Designing a minibinder against a Corynebacterium IrrE N-terminal-like domain-containing protein

The target is an IrrE N-terminal-like domain-containing protein from Corynebacterium.

Target sequence: MKTPSTNELISIAEAAGVRVTWHKGGPKGAWLPHERRISLRHGMDDAATRCTMAHELAHMWLEHPAPASDRQELQADRFAARLLISPVEYALAEQIYEARPQLIAAELGVTNEVLAIWRGMYERRTV

Starting binder sequence: MSDFSQAVMGFVKTSKKLLAKLKEKVKKIGNKEAEDDYKEAEKLANDLEEAVKNGHAGLTEDEKLDIMVTVLLLLIVVVKLIQKAEQ

This is the structural model for those sequences.
Amino acid sequence: MKTPSTNELISIAEAAGVRVTWHKGGPKGAWLPHERRISLRHGMDDAATRCTMAHELAHMWLEHPAPASDRQELQADRFAARLLISPVEYALAEQIYEARPQLIAAELGVTNEVLAIWRGMYERRTV
Amino acid sequence: MSDFSQAVMGFVKTSKKLLAKLKEKVKKIGNKEAEDDYKEAEKLANDLEEAVKNGHAGLTEDEKLDIMVTVLLLLIVVVKLIQKAEQ
């Protein structure tokens, strides 16, 4: 499967009864369980918006409280990385960009942080 | 079998029933994208079933996380198929 777009992530949140809104300034994203709401900061680039949406969707999907614990934040980071990065697409991007992580992340439409998390999870078991 | 595993198996069974009902509608659409999405949904449902069955000694937290990601991916693809079938 191709990895989900930001719009597909928003659609699944809305189908679950969770509103997605936008805010100016402050944190990149927020999961607000008492309001059944995810909020995303305006003005981020596409990759940052997609990764932030996936991270907050992880809190929703895993039913994390607000604020989440450090362990739950790590879970959300890992969830987002697994959701947004396909091993097949990563392998193709790596062949093209020869282990230049900034170019690989751009090709996959994710932030460098999300790519680093993904690589850390699979480095021992994937090529 | 744990409560988590039973819930995932219930979701798999429901998803497979829905996919069976969508099969003819996907064939009538007749486009490559719908057929590829249908095949992907079948693969995801089968992967979930295998993951639960292979966790006979208990699922680790990492395995549960993988399963939860896969459940969401399957749901995303099924929603896409339903939307295409209604067009």

Every structure here is predicted, and every verdict on binding is computed from those structures rather than measured.

Trial 1 makes M68A+K80R in helix 3 of the binder. Met68 rests against the target's Trp61 and Leu62, while Lys80 forms a salt bridge with the target's Glu8. The modelled interaction gets stronger, and this variant becomes the parent sequence, the one that new substitutions are made on and compared with. Arg80 keeps the salt bridge and adds a hydrogen bond to the backbone of target Lys2. Ala68 gives up methionine's packing but retains a backbone hydrogen bond to target Trp61. Arginine's extra hydrogen-bond donors may help, as may reduced bulk at position 68, but the two effects cannot be separated.

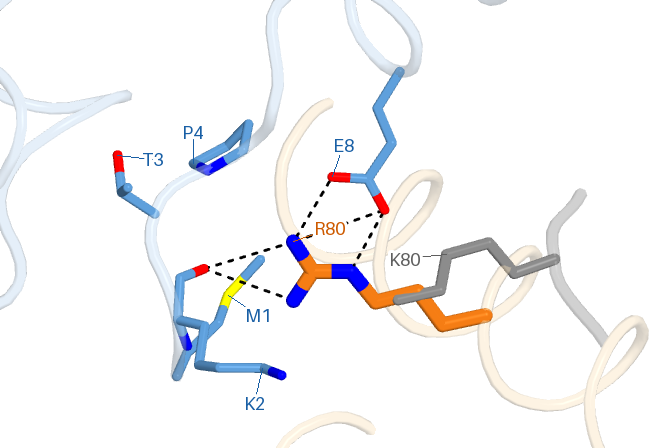
K80R near target Lys2, Pro4 and Glu8, with the old side chain in gray, the new one in orange and target residues in blue. In every panel, a dashed line is a polar contact in that particular model; a bond that most other predictions lack is treated as absent in the text.

Trial 2 introduces V77D in helix 3, where the valine touches the target's Met1. The variant is a better predicted binder and becomes the parent sequence. Asp77 itself has no lasting contact with the target. Instead the binder shifts, losing a few contacts, including that of its Glu40 with target Met1. Phe11 in binder helix 1 now lies against target Trp61 and Leu62 and makes a main-chain hydrogen bond with Trp61. The gain plausibly comes from engaging helix 1, although the contacts do not show how aspartate brings this about.

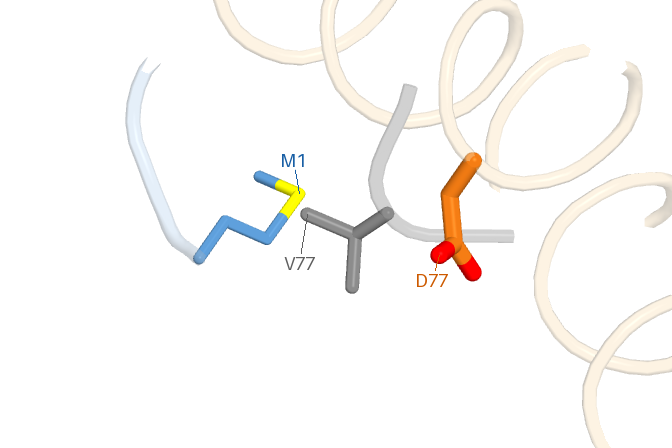
V77D beside the target's Met1.

Trial 3 combines L72K+I76T in helix 3. Leu72 sits among the target's Ile12, Trp61, Phe79 and Leu83, and Ile76 meets the target's Pro4, Glu8 and Ile12. The modelled interaction gets far weaker, and the binder can no longer be placed reliably. There are thus no new contacts to interpret, but burying a charge and a hydroxyl group on a largely nonpolar surface is probably costly, since both must shed water.

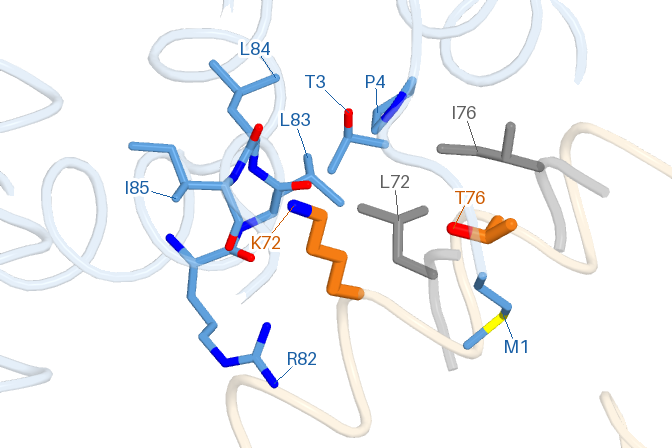
L72K+I76T laid onto the parent's pose, with target residues including Met1, Pro4 and Leu83.

Trial 4 tests D3E in helix 1. Asp3 forms a salt bridge with target Arg71 and a backbone hydrogen bond to target Gln75. Predicted binding is about the same, so the parent sequence stays. Glu3 hydrogen-bonds to target Ser69 and leans on target Arg71. This polar patch seems to offer alternative partners to an acid that is one carbon longer.

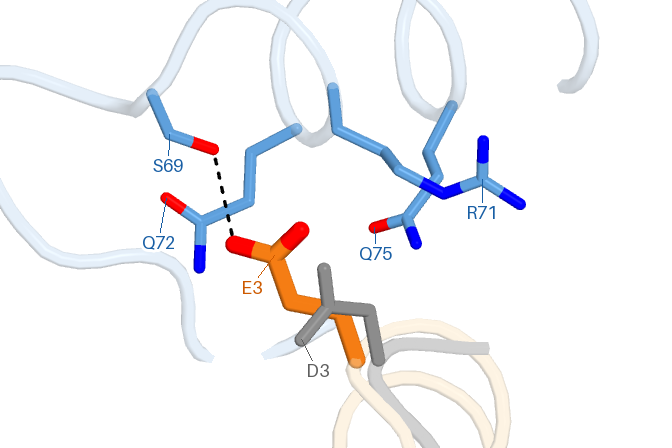
D3E with target Ser69, Arg71, Gln72 and Gln75.

Trial 5 places L18M+K21M in helix 1. Leu18 contacts the target's Ile12, Ala15 and Trp61, whereas Lys21 only grazes the target's Ala15, Ala16 and Gly17. The modelled interaction is essentially unchanged, and neither substitution is kept. Met18 preserves leucine's contacts and also reaches target Ala16, while Met21 remains peripheral. One flexible nonpolar side chain apparently stands in for another at position 18.

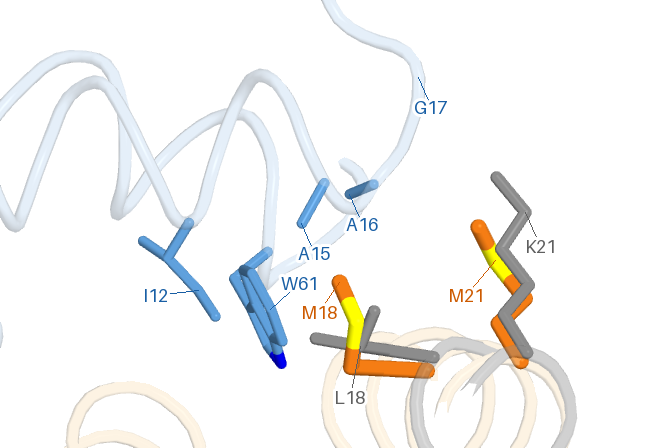
L18M+K21M with target Ile12, Ala15, Ala16, Gly17 and Trp61.

Trial 6 makes D62E+L75A in helix 3. Asp62 lies against target Arg125, and Leu75 lightly brushes target Ile12 and Trp61. The result is a much poorer predicted binder. Glu62 gains a salt bridge with target Arg82, and Ala75 just reaches target Ile12, but the binder moves and its Phe11 loses hold of target Trp61 and Leu62. The new salt bridge seems unable to make up for that lost packing. Either substitution could be behind the movement.

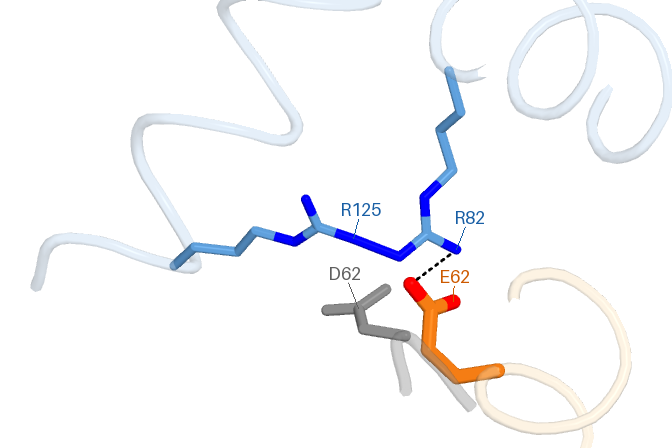
D62E with target Arg82 and Arg125.

Trial 7 pairs D3E+R80K, in helices 1 and 3. In the parent sequence, Asp3 engages target Arg71 and Gln75, while Arg80 now makes only glancing contact with target Glu8. The modelled interaction holds level, and the parent is retained. Glu3 keeps both partners and adds a hydrogen bond to target Ser69. Lys80 forms a salt bridge with target Glu8 but also approaches the positive charge of target Lys2, so attraction and repulsion may partly cancel.

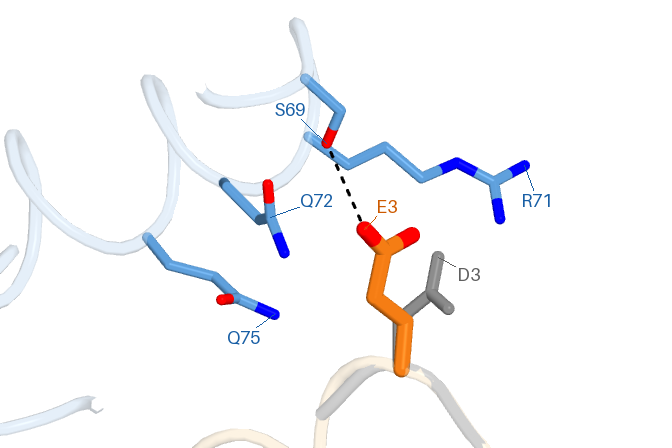
D3E among the target's Ser69, Arg71, Gln72 and Gln75.

Trial 8 tries R80K+Q83K near the end of helix 3, where Arg80 and Gln83 skim target Glu8 and Ser11, respectively. There is no appreciable change in predicted binding, and the pair is set aside. Lys80 makes a salt bridge with target Glu8, and Lys83 hydrogen-bonds to target Ser11. Such bonds at the rim of an interface probably add little because they replace good interactions with water.

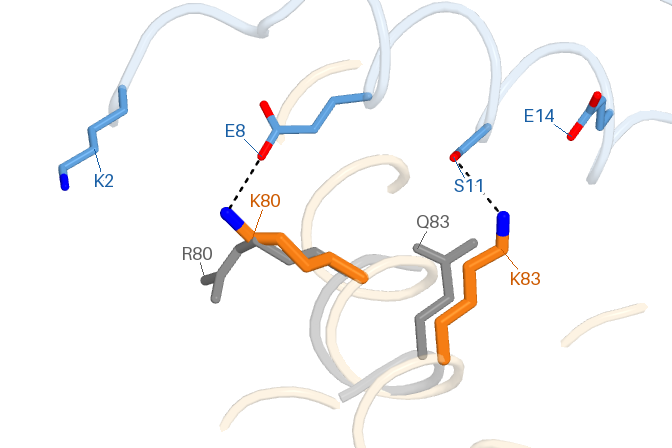
R80K+Q83K with target Lys2, Glu8, Ser11 and Glu14.

Trial 9 brings A68V+L73F to helix 3. Ala68 is just within reach of target Phe79, and Leu73 rests on target Met1, Pro4 and Leu83. The modelled interaction gets weaker. Val68 now presses against target Phe79, Phe73 keeps leucine's partners, and binder Phe4 gains a contact with target Gln75, none of which explains the decline. The larger side chains may fit less comfortably, but neither is tested alone.

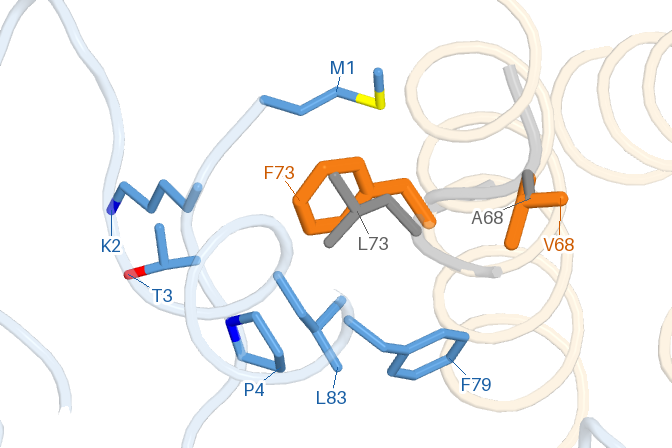
A68V+L73F with target residues including Met1, Pro4, Phe79 and Leu83.

Trial 10 combines D3E+L75I. Asp3 in helix 1 bonds with target Arg71 and Gln75, and Leu75 in helix 3 sits at the fringe of target Ile12 and Trp61. This variant is a poorer predicted binder. Glu3 trades those bonds for contacts with target Ser69 and Gln72, Ile75 settles against target Ile12, and binder Arg80 regains its bonds to target Lys2 and Glu8. Because D3E alone makes little difference, suspicion falls on L75I. Isoleucine branches next to the backbone and may suit this helical site less well than leucine.

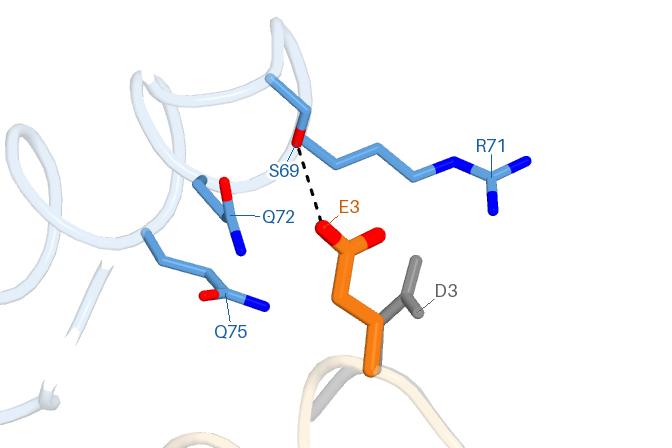
D3E shown against target Ser69, Arg71, Gln72 and Gln75.

Trial 11 makes T14N+L18E in helix 1. Thr14 touches target Trp61 and hydrogen-bonds to its backbone, while Leu18 covers target Ile12, Ala15 and Trp61. A weaker modelled interaction follows. Neither new side chain keeps a stable contact, the binder changes position, and its Phe11 leaves target Trp61 and Leu62. Making two neighbors on one helix face more polar at once probably loosens that face from the target.

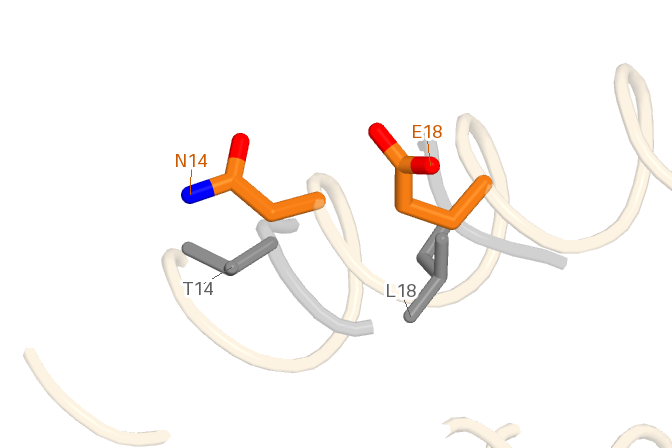
T14N+L18E, with the parent binder laid onto the variant's pose.

Trial 12 tests S15F in helix 1, replacing a serine that hydrogen-bonds to target Trp61. Predicted binding weakens. Phe15 cannot supply that side-chain bond and hardly meets the tryptophan. Nearby, binder Phe11 loses its packing with target Leu62 and Phe79 and its main-chain bond to target Trp61, and new contacts elsewhere do not compensate. A small polar residue likely fits here in a way that a bulky ring cannot.

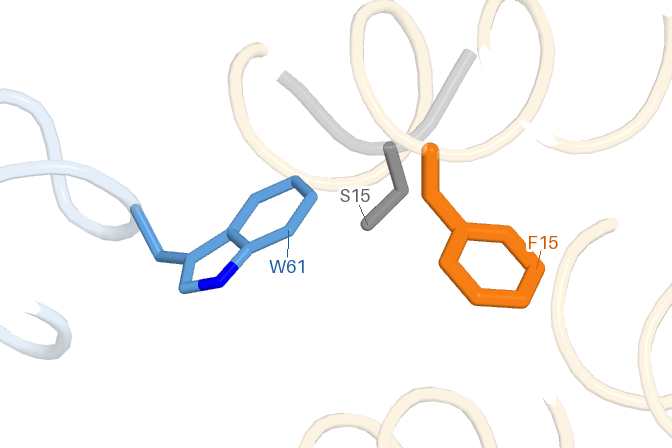
S15F beside the target's Trp61.

Trial 13 reverses a charge in helix 1 with K21E. Lys21 lies at the edge of target Ala15, Ala16 and Gly17. The variant is about as good a predicted binder as the parent sequence, which remains in place. Glu21 makes only faint contact with target Ala15. With no charged partner among these neighbors, the position appears indifferent to charge.

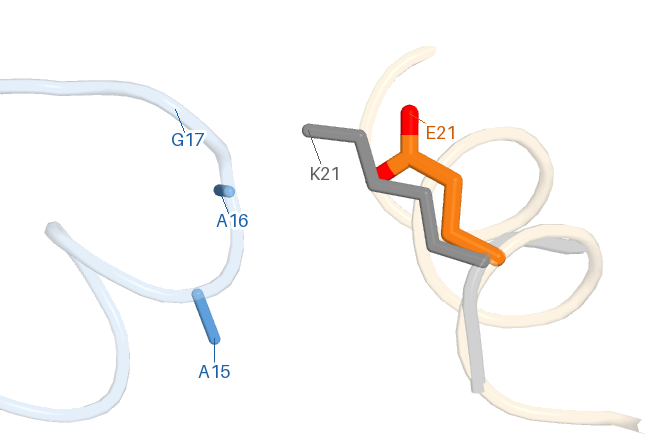
K21E with target Ala15, Ala16 and Gly17.

Trial 14 joins L18E+R80K. Leu18 in helix 1 contacts target Ile12, Ala15 and Trp61, and Arg80 in helix 3 grazes target Glu8. The modelled interaction stays much as it was, and neither substitution is adopted. Glu18 lies against target Ala16 and Trp61, and Lys80 forms a salt bridge with target Glu8. Binder Lys21 gains a hydrogen bond to the backbone of target Ala16, while binder Phe11 loses its main-chain bond but keeps its packing. Glutamate can therefore be accommodated at position 18, suggesting that the loss in trial 11 depends on the combination.

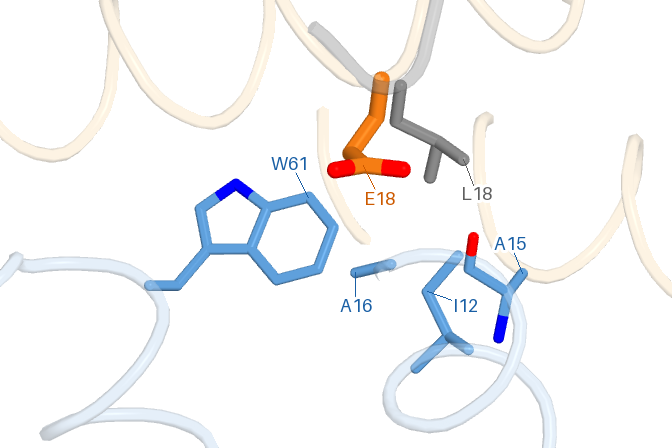
L18E with target Ile12, Ala15, Ala16 and Trp61.

Trial 15 introduces G10A in helix 1, where the glycine is in marginal contact with target Trp61, Leu62 and Glu63. Predicted binding hardly moves, and the parent sequence stands. Ala10 fits against target Leu62 and Glu63, while binder Phe11 again loses its main-chain bond to target Trp61. Either the changes offset each other or that bond contributes little.

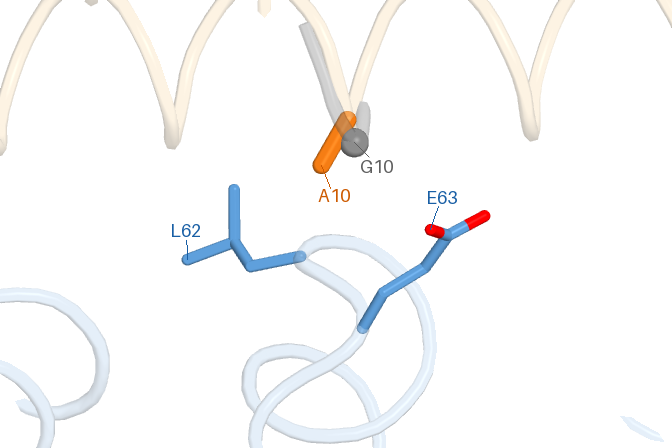
G10A with target Leu62 and Glu63.

Trial 17's predecessor, trial 16, makes D62E+L72A in helix 3. Asp62 touches target Arg125, and Leu72 nestles among target Ile12, Trp61, Phe79 and Leu83. The modelled interaction gets much weaker. Ala72 scarcely reaches those residues, Glu62 only brushes target Arg78, and the binder shifts so that its Phe11 comes off target Trp61 and Leu62. An underfilled hydrophobic pocket is a likely cause. However, D62E is also present in the large loss of trial 6 and may share responsibility.

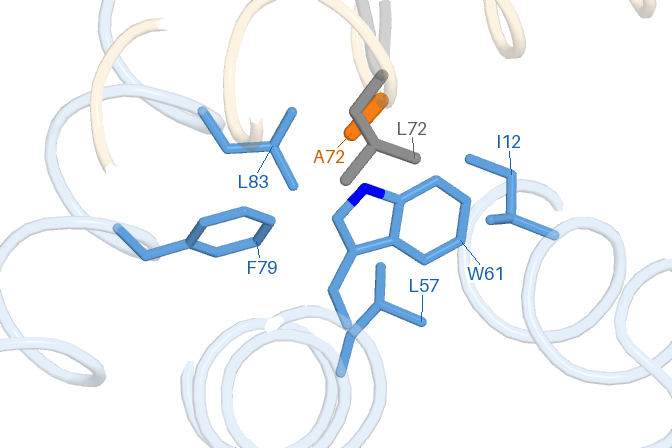
L72A with target Ile12, Leu57, Trp61, Phe79 and Leu83.

Trial 17 pairs T14N+V79L. Thr14 in helix 1 touches and hydrogen-bonds to target Trp61, and Val79 in helix 3 meets target Ile12 and Ala15. The modelled interaction is comparable to the parent's, so the pair is not carried forward. Asn14 hydrogen-bonds to target Glu63 and to the backbone of target Met60 and Trp61, while Leu79 keeps valine's partners and adds target Ser11. Both seem to be workable replacements whose extra contacts bring no net benefit.

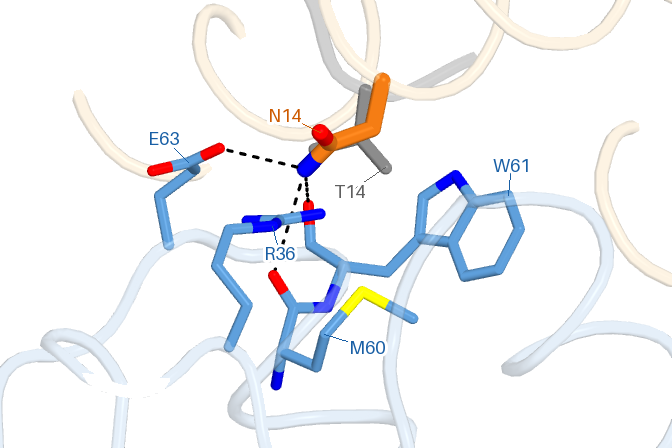
T14N with target Arg36, Met60, Trp61 and Glu63.

The best design overall is the one from trial 2, carrying M68A+V77D+K80R. It is a far better predicted binder than the starting sequence, and its interface is modelled with confidence.

Final binder sequence: MSDFSQAVMGFVKTSKKLLAKLKEKVKKIGNKEAEDDYKEAEKLANDLEEAVKNGHAGLTEDEKLDIAVTVLLLLIDVVRLIQKAEQ

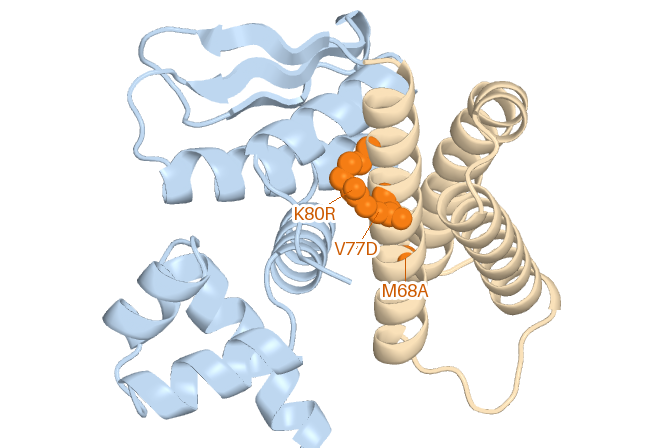
The final complex, with the target in pale blue, the binder in pale orange and the side chains changed by M68A+V77D+K80R as orange spheres.

The predictions favor a binder that covers the target's nonpolar surface, around Ile12, Trp61, Leu62, Phe79 and Leu83, with two helices. Binder helix 3 supplies aliphatic side chains, with Leu72 at the center and Leu65, Val69, Leu73, Ile76 and Val79 around it. Binder helix 1 supplies aromatic Phe11, a small hydrogen-bonding residue at position 15, and support from positions 14 and 18. The packing of Phe11 appears to matter more than its main-chain hydrogen bond. The preferred arrangement comes with aspartate at binder position 77, alongside alanine at 68.

Around this core, the favored designs place acidic binder residues at position 3, facing target Arg71, and at position 66, facing target Arg82 and Arg125. Arginine or lysine serves at binder position 80, near target Glu8, and position 21 is permissive. Extra polar bonds at the rim generally bring little predicted gain. The models argue against a bulky ring at binder position 15 and against making positions 14 and 18 more polar together. On the less certain evidence of paired substitutions, they also discourage shrinking or charging Leu72, making Ile76 polar, replacing Leu75 with alanine or isoleucine, lengthening Asp62, and enlarging positions 68 and 73 of the binder together.